Q: What is the target?

A: A glutaredoxin family protein from Planctomycetota, or possibly one domain of it. The binder is a nanobody of 124 residues.

Q: The target sequence is: MKIRIYSRQGCHLCEHAIDLVQSFRDDSEVVDVDSDPELIAQYGHRVPVIEIDGQSVLEGRIDESNVRRVLAEH

The starting nanobody is: QVQLQESGGGLVQAGGSLKLSCTASGLTSSIIYMGWFRQIARKKREFVASIWTEDGSTNYLDSVKGRFIISRDDAKNTLYLQMNSLKPEDTAVYYCAAVISYYAGGPLKMKAYWGQGTQVTVSS

This is the structural model for those sequences.
């Protein structure tokens, strides 16, 4: 199971989502969209975005119950 | 059509300075992000600096931090990169990029645009 978190600099919701997901899976990857305009175009207004095995499962305001659920489903 | 045009490149001695400009034209919607990228010969294009328009937040490649300053002039739709204390390893083609948001009768959409590039050559 491969977990990615798309994030931007200065995004407080992103910081909370990263901390939350990494409390369950410390091997999750944080992808900084600031360094790639194509990623900004795809994710920049949606961040934070959580992908599991290349599939977007959660975005925006993310809470613990939703993270537990999506991790259990995969 | 949205177009980005860089200018200000050239040949400069190590330790010198250059100021790059990038002017956006053909805008029908809002720019949300602008950035500078560079292509060193035979390498992948790399991020140099960025600025977000909503809050003015900036980010820099670690190796240029403290030497390069990104800024923009909203009235002119122009992005700048002040490059100080230039080193031979800064030699590259510098590209401007912008991400523009627009409404297309549904959810908000975004598109990335690139300039043509301007050569910066730093000699010892």
């Amino acid at each position: 199971m491969k977990i990615r978190i798309y994030s931007r600099q200065g995004c407080h919701l992103c910081e909370h989502a990263i901390d939350l997901v990494q409390s369950f899976r410390d091997d999750s990857e944080v992808v900084d969209v600031d360094s790639d305009p194509e990623l900004i175009a795809q994710y920049g207004h949606r961040v934070p975005v959580i992908e599991i095995d290349g599939q977007s499962v959660l975005e925006g305001r993310i809470d613990e119950s939703n993270v537990r659920r999506v991790l259990a489903e995969h | 059509q949205v177009q980005l045009q860089e200018s200000g490149g050239g040949l400069v001695q190590a330790g010198g300075s250059l100021k790059l400009s990038c002017t956006a034209s053909g805008l029908t919607s809002s720019i949300i992000y602008m950035g500078w990228f560079r292509q060193i010969a035979r390498k992948k294009r790399e991020f140099v600096a960025s600025i977000w328009t909503e809050d003015g937040s900036t980010n820099y490649l670690d190796s240029v931090k403290g030497r390069f300053i990104i800024s923009r002039d909203d009235a002119k739709n122009t992005l700048y990169l002040q490059m100080n204390s230039l080193k031979p390893e800064d030699t590259a083609v510098y590209y401007c990029a912008a991400v523009i948001s627009y409404y297309a009768g549904g959810p908000l959409k975004m598109k990335a645009y690139w300039g043509q590039g301007t050569q910066v050559t730093v000699s010892s």

Where do they meet?

A: On a largely helical stretch of the target from Val33 to His45, plus a loop carrying Arg8, Gln9 and Gly10. Numbering is sequential along each chain and follows no antibody scheme. All structures and binding effects here are computed, with nothing measured. Each step mutates the baseline, the best design so far.

Q: Take valine 99 to isoleucine in the binder's CDR3. Val99 rests against the target's Pro37, Ile40 and Ala41. How does the variant stack up against the baseline?

A: Far behind in predicted binding, with no reliable pose to inspect. The extra methyl group may not fit an already snug spot.

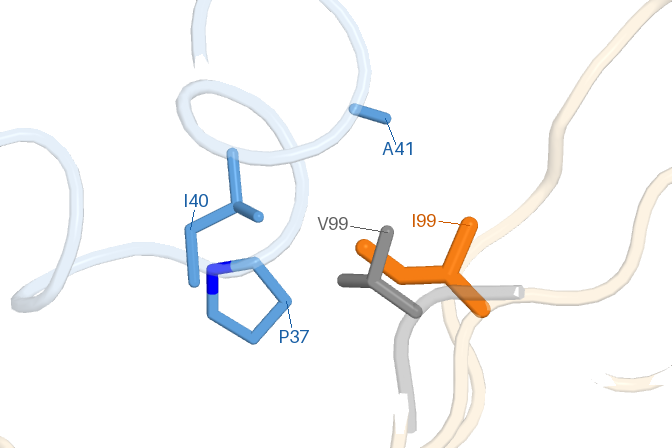
Valine 99 to isoleucine beside Pro37, Ile40 and Ala41, with the old side chain gray, the new one orange and target residues blue. In every panel, a dashed line is a polar contact in that particular model; the text follows the consensus of the predictions, so the two can differ.

Q: Leu108, in CDR3, lies against the target's His45. Is binding lower or higher after leucine 108 to isoleucine?

A: Neither; the prediction is essentially the same, and the baseline stays. Ile108 only grazes His45, suggesting that this contact contributes little.

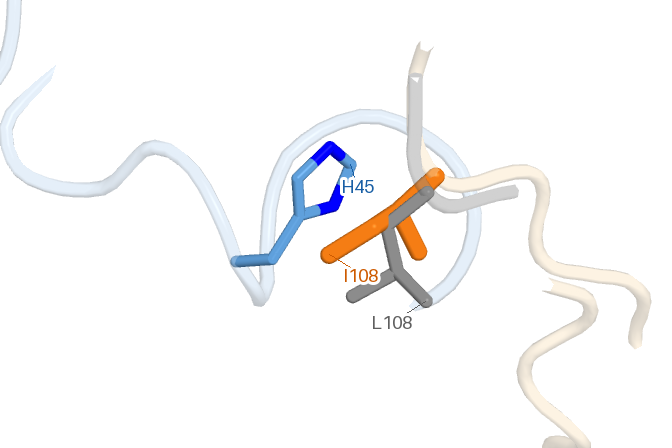
Leucine 108 to isoleucine near the target's His45.

Q: Ser57 in CDR2 brushes the target's Arg8, and Ala112 in CDR3 meets its Pro37 and Glu38. Could serine 57 to tyrosine with alanine 112 to proline cost the binder some grip?

A: No, the predicted grip tightens, and both mutations enter the baseline. Tyr57 covers the target's Gln9 and Gly10, while Pro112 keeps alanine's partners. The binder's Asn59 now meets Gln9 and hydrogen-bonds to the target's Asp34, though its Ala97 eases off Pro37. Better loop coverage or a stiffer CDR3 could be responsible.

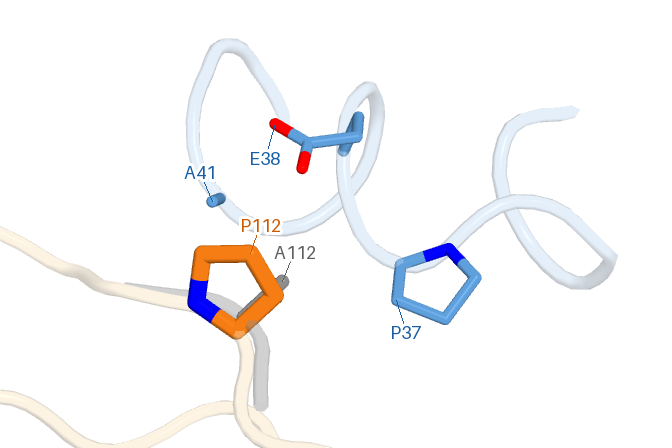
Alanine 112 to proline beside the target's Pro37, Glu38 and Ala41.

Q: Tyr33 in CDR1 touches the target's Asp34 and Ile40 and hydrogen-bonds to the Asp34 backbone. Tyr57 covers Gln9 and Gly10. With tyrosine 33 to leucine and tyrosine 57 to asparagine, is binding stronger or weaker?

A: Much weaker, as modelled. Leu33 keeps only Ile40, and Asn57 trades its packing for a hydrogen bond to the Gln9 backbone. That probably cannot repay the loss of both rings and the bond to Asp34.

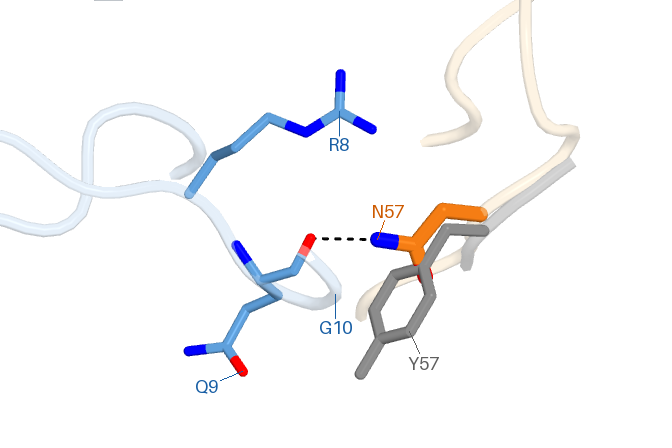
Tyrosine 57 to asparagine beside the target's Arg8, Gln9 and Gly10.

Q: Met110 in CDR3 sits against the target's Ala41 and His45. If the baseline acquires methionine 110 to tyrosine, which way would binding move?

A: Upward, the prediction says, so Tyr110 is kept. Its partners are unchanged, but a flat, rigid ring may cover them better than a flexible chain.

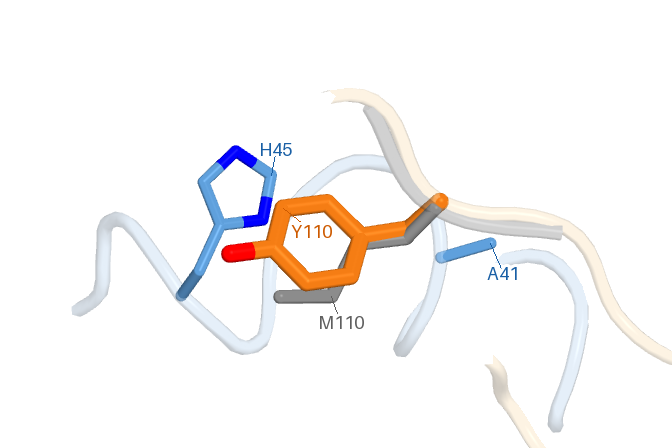
Methionine 110 to tyrosine beside the target's Ala41 and His45.

Q: Tyr57 lies on the target's Gln9 and Gly10, and Pro112 on its Pro37 and Glu38. Verdict on tyrosine 57 to leucine with proline 112 to isoleucine?

A: Strongly detrimental to predicted binding. Leu57 holds only Gly10, while Ile112 adds Ala41. The binder's Trp52 loses its packing on Asp34, and Asn59 its hydrogen bond there. Loosening around Asp34 may outweigh the added contact.

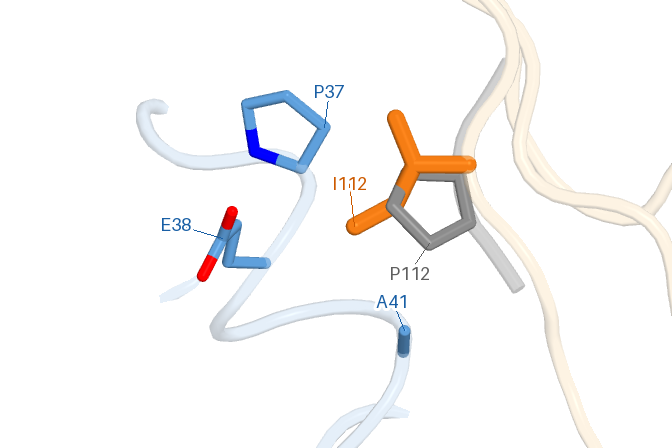
Proline 112 to isoleucine beside the target's Pro37, Glu38 and Ala41.

Q: In CDR2, Ser50 grazes the target's Asp34, while Asn59 hydrogen-bonds to it and touches Gln9. How does serine 50 to glutamate with asparagine 59 to serine compare with the baseline?

A: Roughly level in the prediction, so neither is kept. Glu50 forms a salt bridge with the target's Arg8, which Ser59 just brushes. The pose shifts: the binder's Tyr33 leaves Asp34, its framework Phe37 trades Ser35 for Ile40, and its Phe47 gains Asp34 and Ile40. Gains and losses seem to cancel.

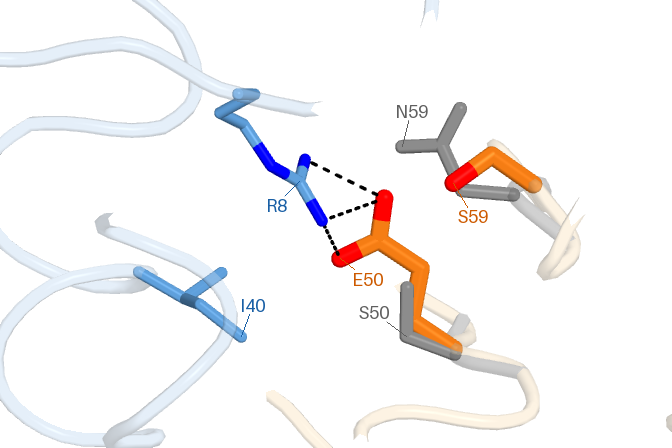
Asparagine 59 to serine and serine 50 to glutamate near the target's Arg8 and Ile40, with the old binder overlaid on the new pose.

Q: Tyr33 bonds to the target's Asp34 backbone, Ser50 grazes Asp34, Asp55 in CDR2 pairs with Arg8, and Pro112 meets Pro37 and Glu38. Is binding lower or higher after tyrosine 33 to phenylalanine, serine 50 to glycine, aspartate 55 to serine and proline 112 to glutamine?

A: Far lower, as computed. In a shifted pose, Phe33 lies on Ile40 and Ala41, Gly50 and Ser55 have no lasting partners, and Gln112 adds a hydrogen bond to the target's Asp36. The binder's Trp52, Tyr57 and Asn59 lose contacts with the Arg8 loop. Stripping away polar anchors is a plausible cause, though no single mutation can be blamed.

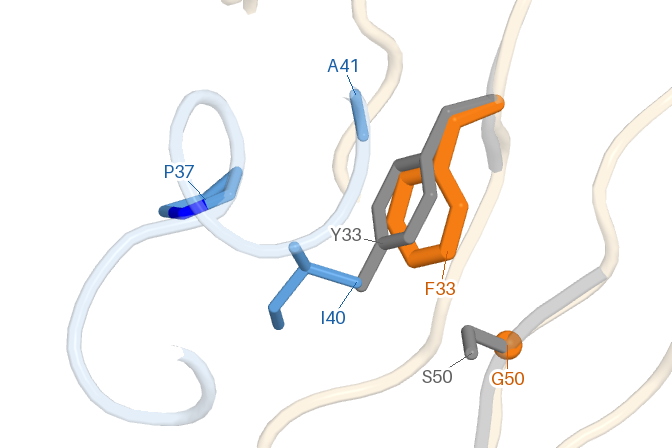
Tyrosine 33 to phenylalanine and serine 50 to glycine near the target's Pro37, Ile40 and Ala41, with the old binder overlaid on the new pose.

Q: Tyr33 holds the target's Asp34 and Ile40, Ser50 grazes Asp34, Ala97 in CDR3 grazes Pro37, and Val99 sits on Pro37, Ile40 and Ala41. Could tyrosine 33 to tryptophan, serine 50 to aspartate, alanine 97 to valine and valine 99 to phenylalanine cost some grip?

A: Yes, the predicted grip loosens greatly. Trp33 touches only Ile40, Asp50 pairs with Arg8, Val97 still grazes Pro37, and Phe99 swaps Ile40 for Glu38. The pose shifts, and the binder's framework leaves the target's Ser35. Crowding at 99 would fit the isoleucine result, but is not isolated here.

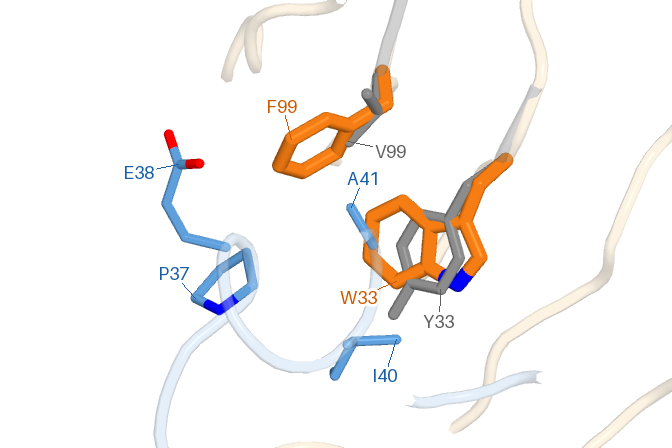
Valine 99 to phenylalanine and tyrosine 33 to tryptophan near the target's Pro37, Glu38, Ile40 and Ala41, with the old binder overlaid on the new pose.

Q: Asp55 forms a salt bridge with the target's Arg8, and Tyr57 covers Gln9 and Gly10. Stronger or weaker with aspartate 55 to glutamine and tyrosine 57 to leucine?

A: Weaker, by prediction. Neutral Gln55 finds no steady partner, and Leu57 merely skims those loop residues. Lost charge pairing and thinner packing could both contribute.

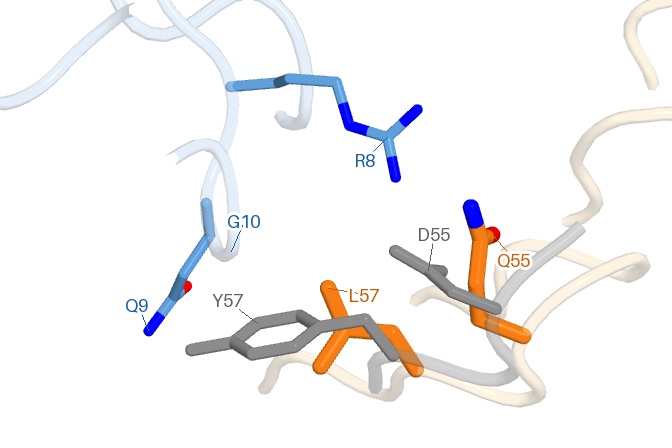
Tyrosine 57 to leucine and aspartate 55 to glutamine beside the target's Arg8, Gln9 and Gly10.

Q: Ser50 grazes the target's Asp34, and Asn59 engages Asp34 and Gln9. Suppose the baseline acquires serine 50 to arginine and asparagine 59 to arginine. Where would binding go?

A: Downward, in the model. Both arginines form salt bridges with Asp34, and Arg59 also pairs with the target's Asp32 and hydrogen-bonds to Gln9. But the binder's Trp52 loses its packing on Asp34, and Asp55 its bridge to Arg8. The long, charged side chains seem to displace more useful contacts than they add.

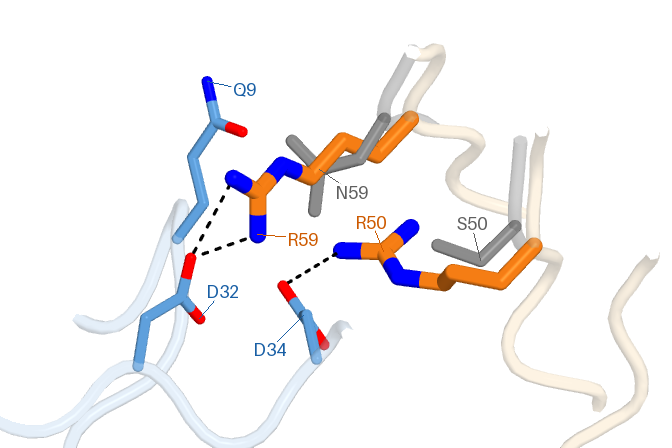
Asparagine 59 to arginine and serine 50 to arginine beside the target's Gln9, Asp32 and Asp34.

Q: Tyr33 touches the target's Ile40 and bonds to the Asp34 backbone, while Lys111 in CDR3 brushes Ala41. Verdict on tyrosine 33 to tryptophan with lysine 111 to histidine?

A: Beneficial to predicted binding, and both join the baseline. Trp33 hydrogen-bonds to Asp34 and spans Pro37 and Ile40, while His111 still only brushes Ala41. The binder's Ser50 gains a hydrogen bond to Asp34, and Phe47 moves from Ser35 to Asp34. Tryptophan, a broad ring with a donor, is the likelier contributor. Its earlier poor showing may reflect the accompanying mutations.

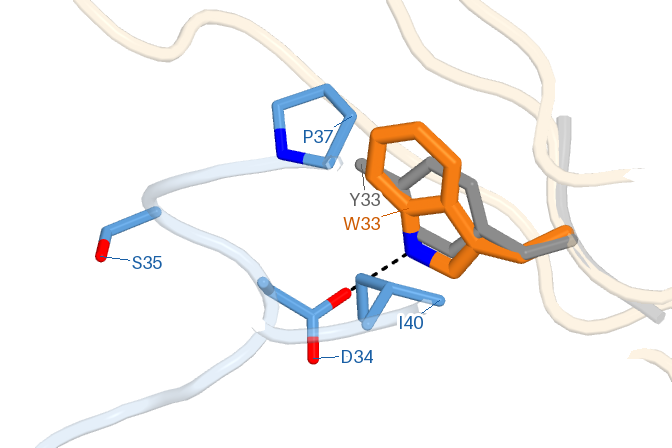
Tyrosine 33 to tryptophan beside the target's Asp34, Ser35, Pro37 and Ile40.

Q: His111 grazes the target's Ala41, and Pro112 meets Pro37 and Glu38. How does histidine 111 to proline with proline 112 to glutamine stack up?

A: Far behind the baseline in the prediction, with no trustworthy pose. Moving the proline may distort CDR3, but there are no contacts to confirm that.

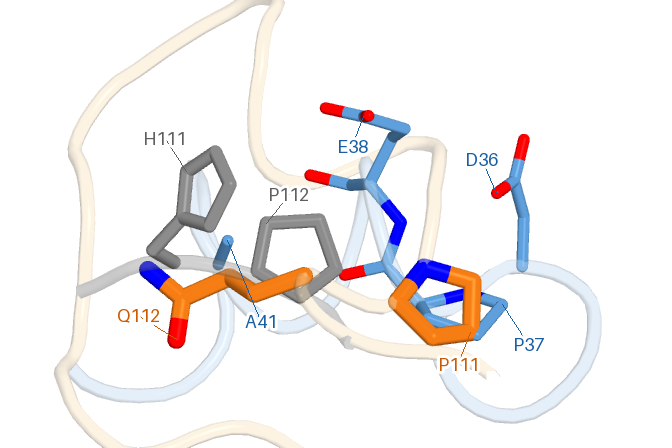
Proline 112 to glutamine and histidine 111 to proline near the target's Asp36, Pro37, Glu38 and Ala41, with the variant overlaid on the earlier pose.

Q: Ile32 in CDR1 brushes the target's Ile40, Tyr57 covers Gln9 and Gly10, and Thr58 in CDR2 and Lys109 in CDR3 have no steady partners. Is binding lower or higher after isoleucine 32 to valine, tyrosine 57 to glutamine, threonine 58 to isoleucine and lysine 109 to glutamate?

A: Higher, as predicted, and all four are carried forward. Gln57 covers the same loop residues, so a ring seems unnecessary there. The other three make no lasting target contact, and the contacts do not explain the gain.

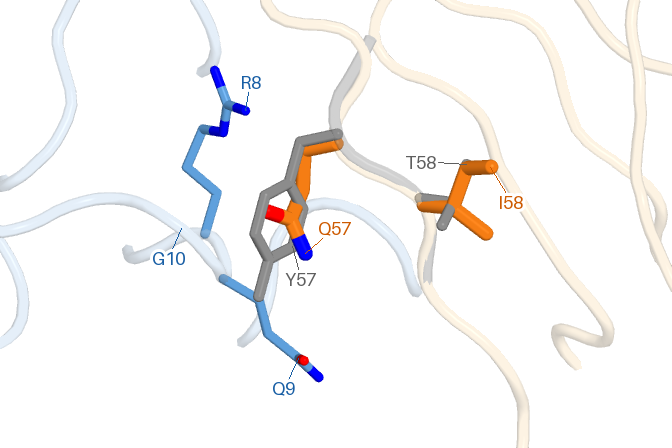
Tyrosine 57 to glutamine and threonine 58 to isoleucine near the target's Arg8, Gln9 and Gly10.

Q: Ser50 and Asn59 hydrogen-bond to the target's Asp34, Val99 rests on Pro37, Ile40 and Ala41, and Tyr110 on Ala41 and His45. Could serine 50 to alanine, asparagine 59 to alanine, valine 99 to alanine and tyrosine 110 to lysine cost some grip?

A: Yes, the modelled grip loosens sharply, and no dependable pose emerges. Removing hydrogen bonding and helix packing together probably leaves too little to hold the binder in place.

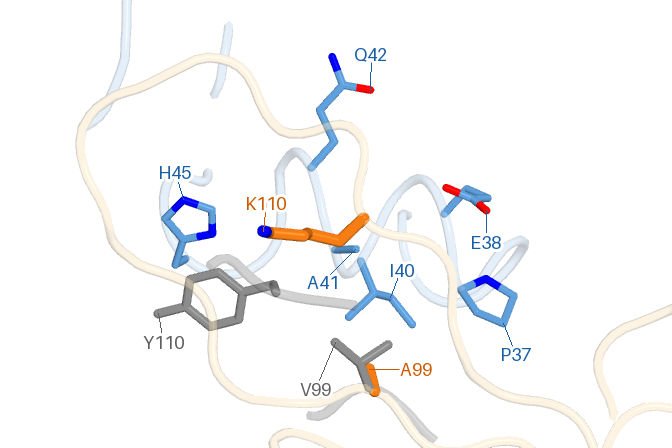
Valine 99 to alanine and tyrosine 110 to lysine near the target's Pro37, Glu38, Ile40, Ala41, Gln42 and His45, with the variant overlaid on the earlier pose.

Q: Asn59 touches the target's Gln9 and hydrogen-bonds to Asp34. Stronger or weaker with asparagine 59 to aspartate?

A: Much weaker, the prediction says. Asp59 keeps Gln9 but puts a negative charge close to Asp34. The binder's Trp33 and Ser50 lose their hydrogen bonds to Asp34, and Trp52 leaves the target's Val33. With shape almost unchanged, repulsion and the lost donor are the likely causes.

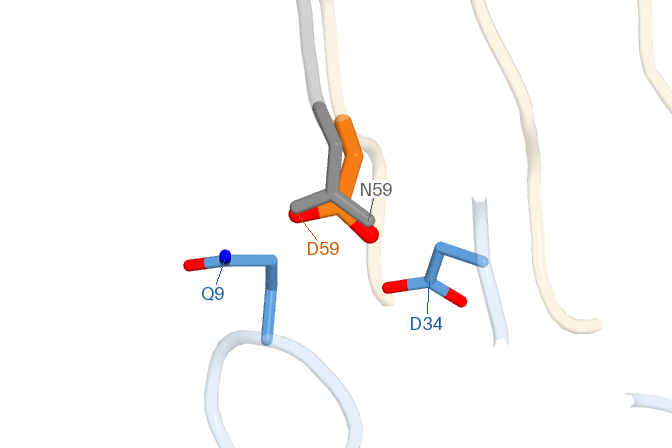
Asparagine 59 to aspartate beside the target's Gln9 and Asp34.

Q: Which design is best overall?

A: The baseline with Val32, Trp33, Gln57, Ile58, Glu109, Tyr110, His111 and Pro112. It is predicted to bind far better than the start, with a confidently modelled interface.

Its sequence is: QVQLQESGGGLVQAGGSLKLSCTASGLTSSIVWMGWFRQIARKKREFVASIWTEDGQINYLDSVKGRFIISRDDAKNTLYLQMNSLKPEDTAVYYCAAVISYYAGGPLEYHPYWGQGTQVTVSS

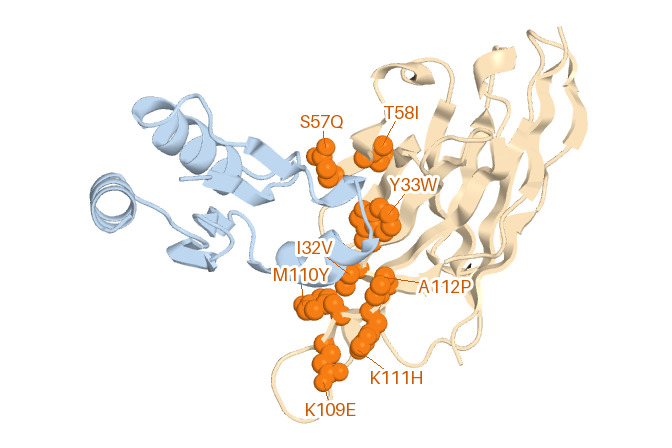
The final complex, with the target pale blue, the binder pale orange and side chains that differ from the start as orange spheres.

Q: What does this target want from a binder?

A: The predictions favor neutral hydrogen-bond donors around the target's Asp34, supplied by the binder's Trp33, Ser50, Trp52 and Asn59. They also favor an acid at binder position 55 for Arg8, and glutamine or tyrosine at 57 to cover Gln9 and Gly10.

Along the target's helix they favor fitted packing: valine at binder position 99, tyrosine at 110 against Ala41 and His45, and proline at 112 against Pro37 and Glu38, with framework Phe37 and Trp114 also on Pro37. Only the preferences at 99, 110 and 59 rest on single mutations.

They disfavor aspartate at 59, arginines at 50 and 59 together, and extra bulk at 99. New salt bridges do not improve predicted binding here when existing contacts are given up to make them.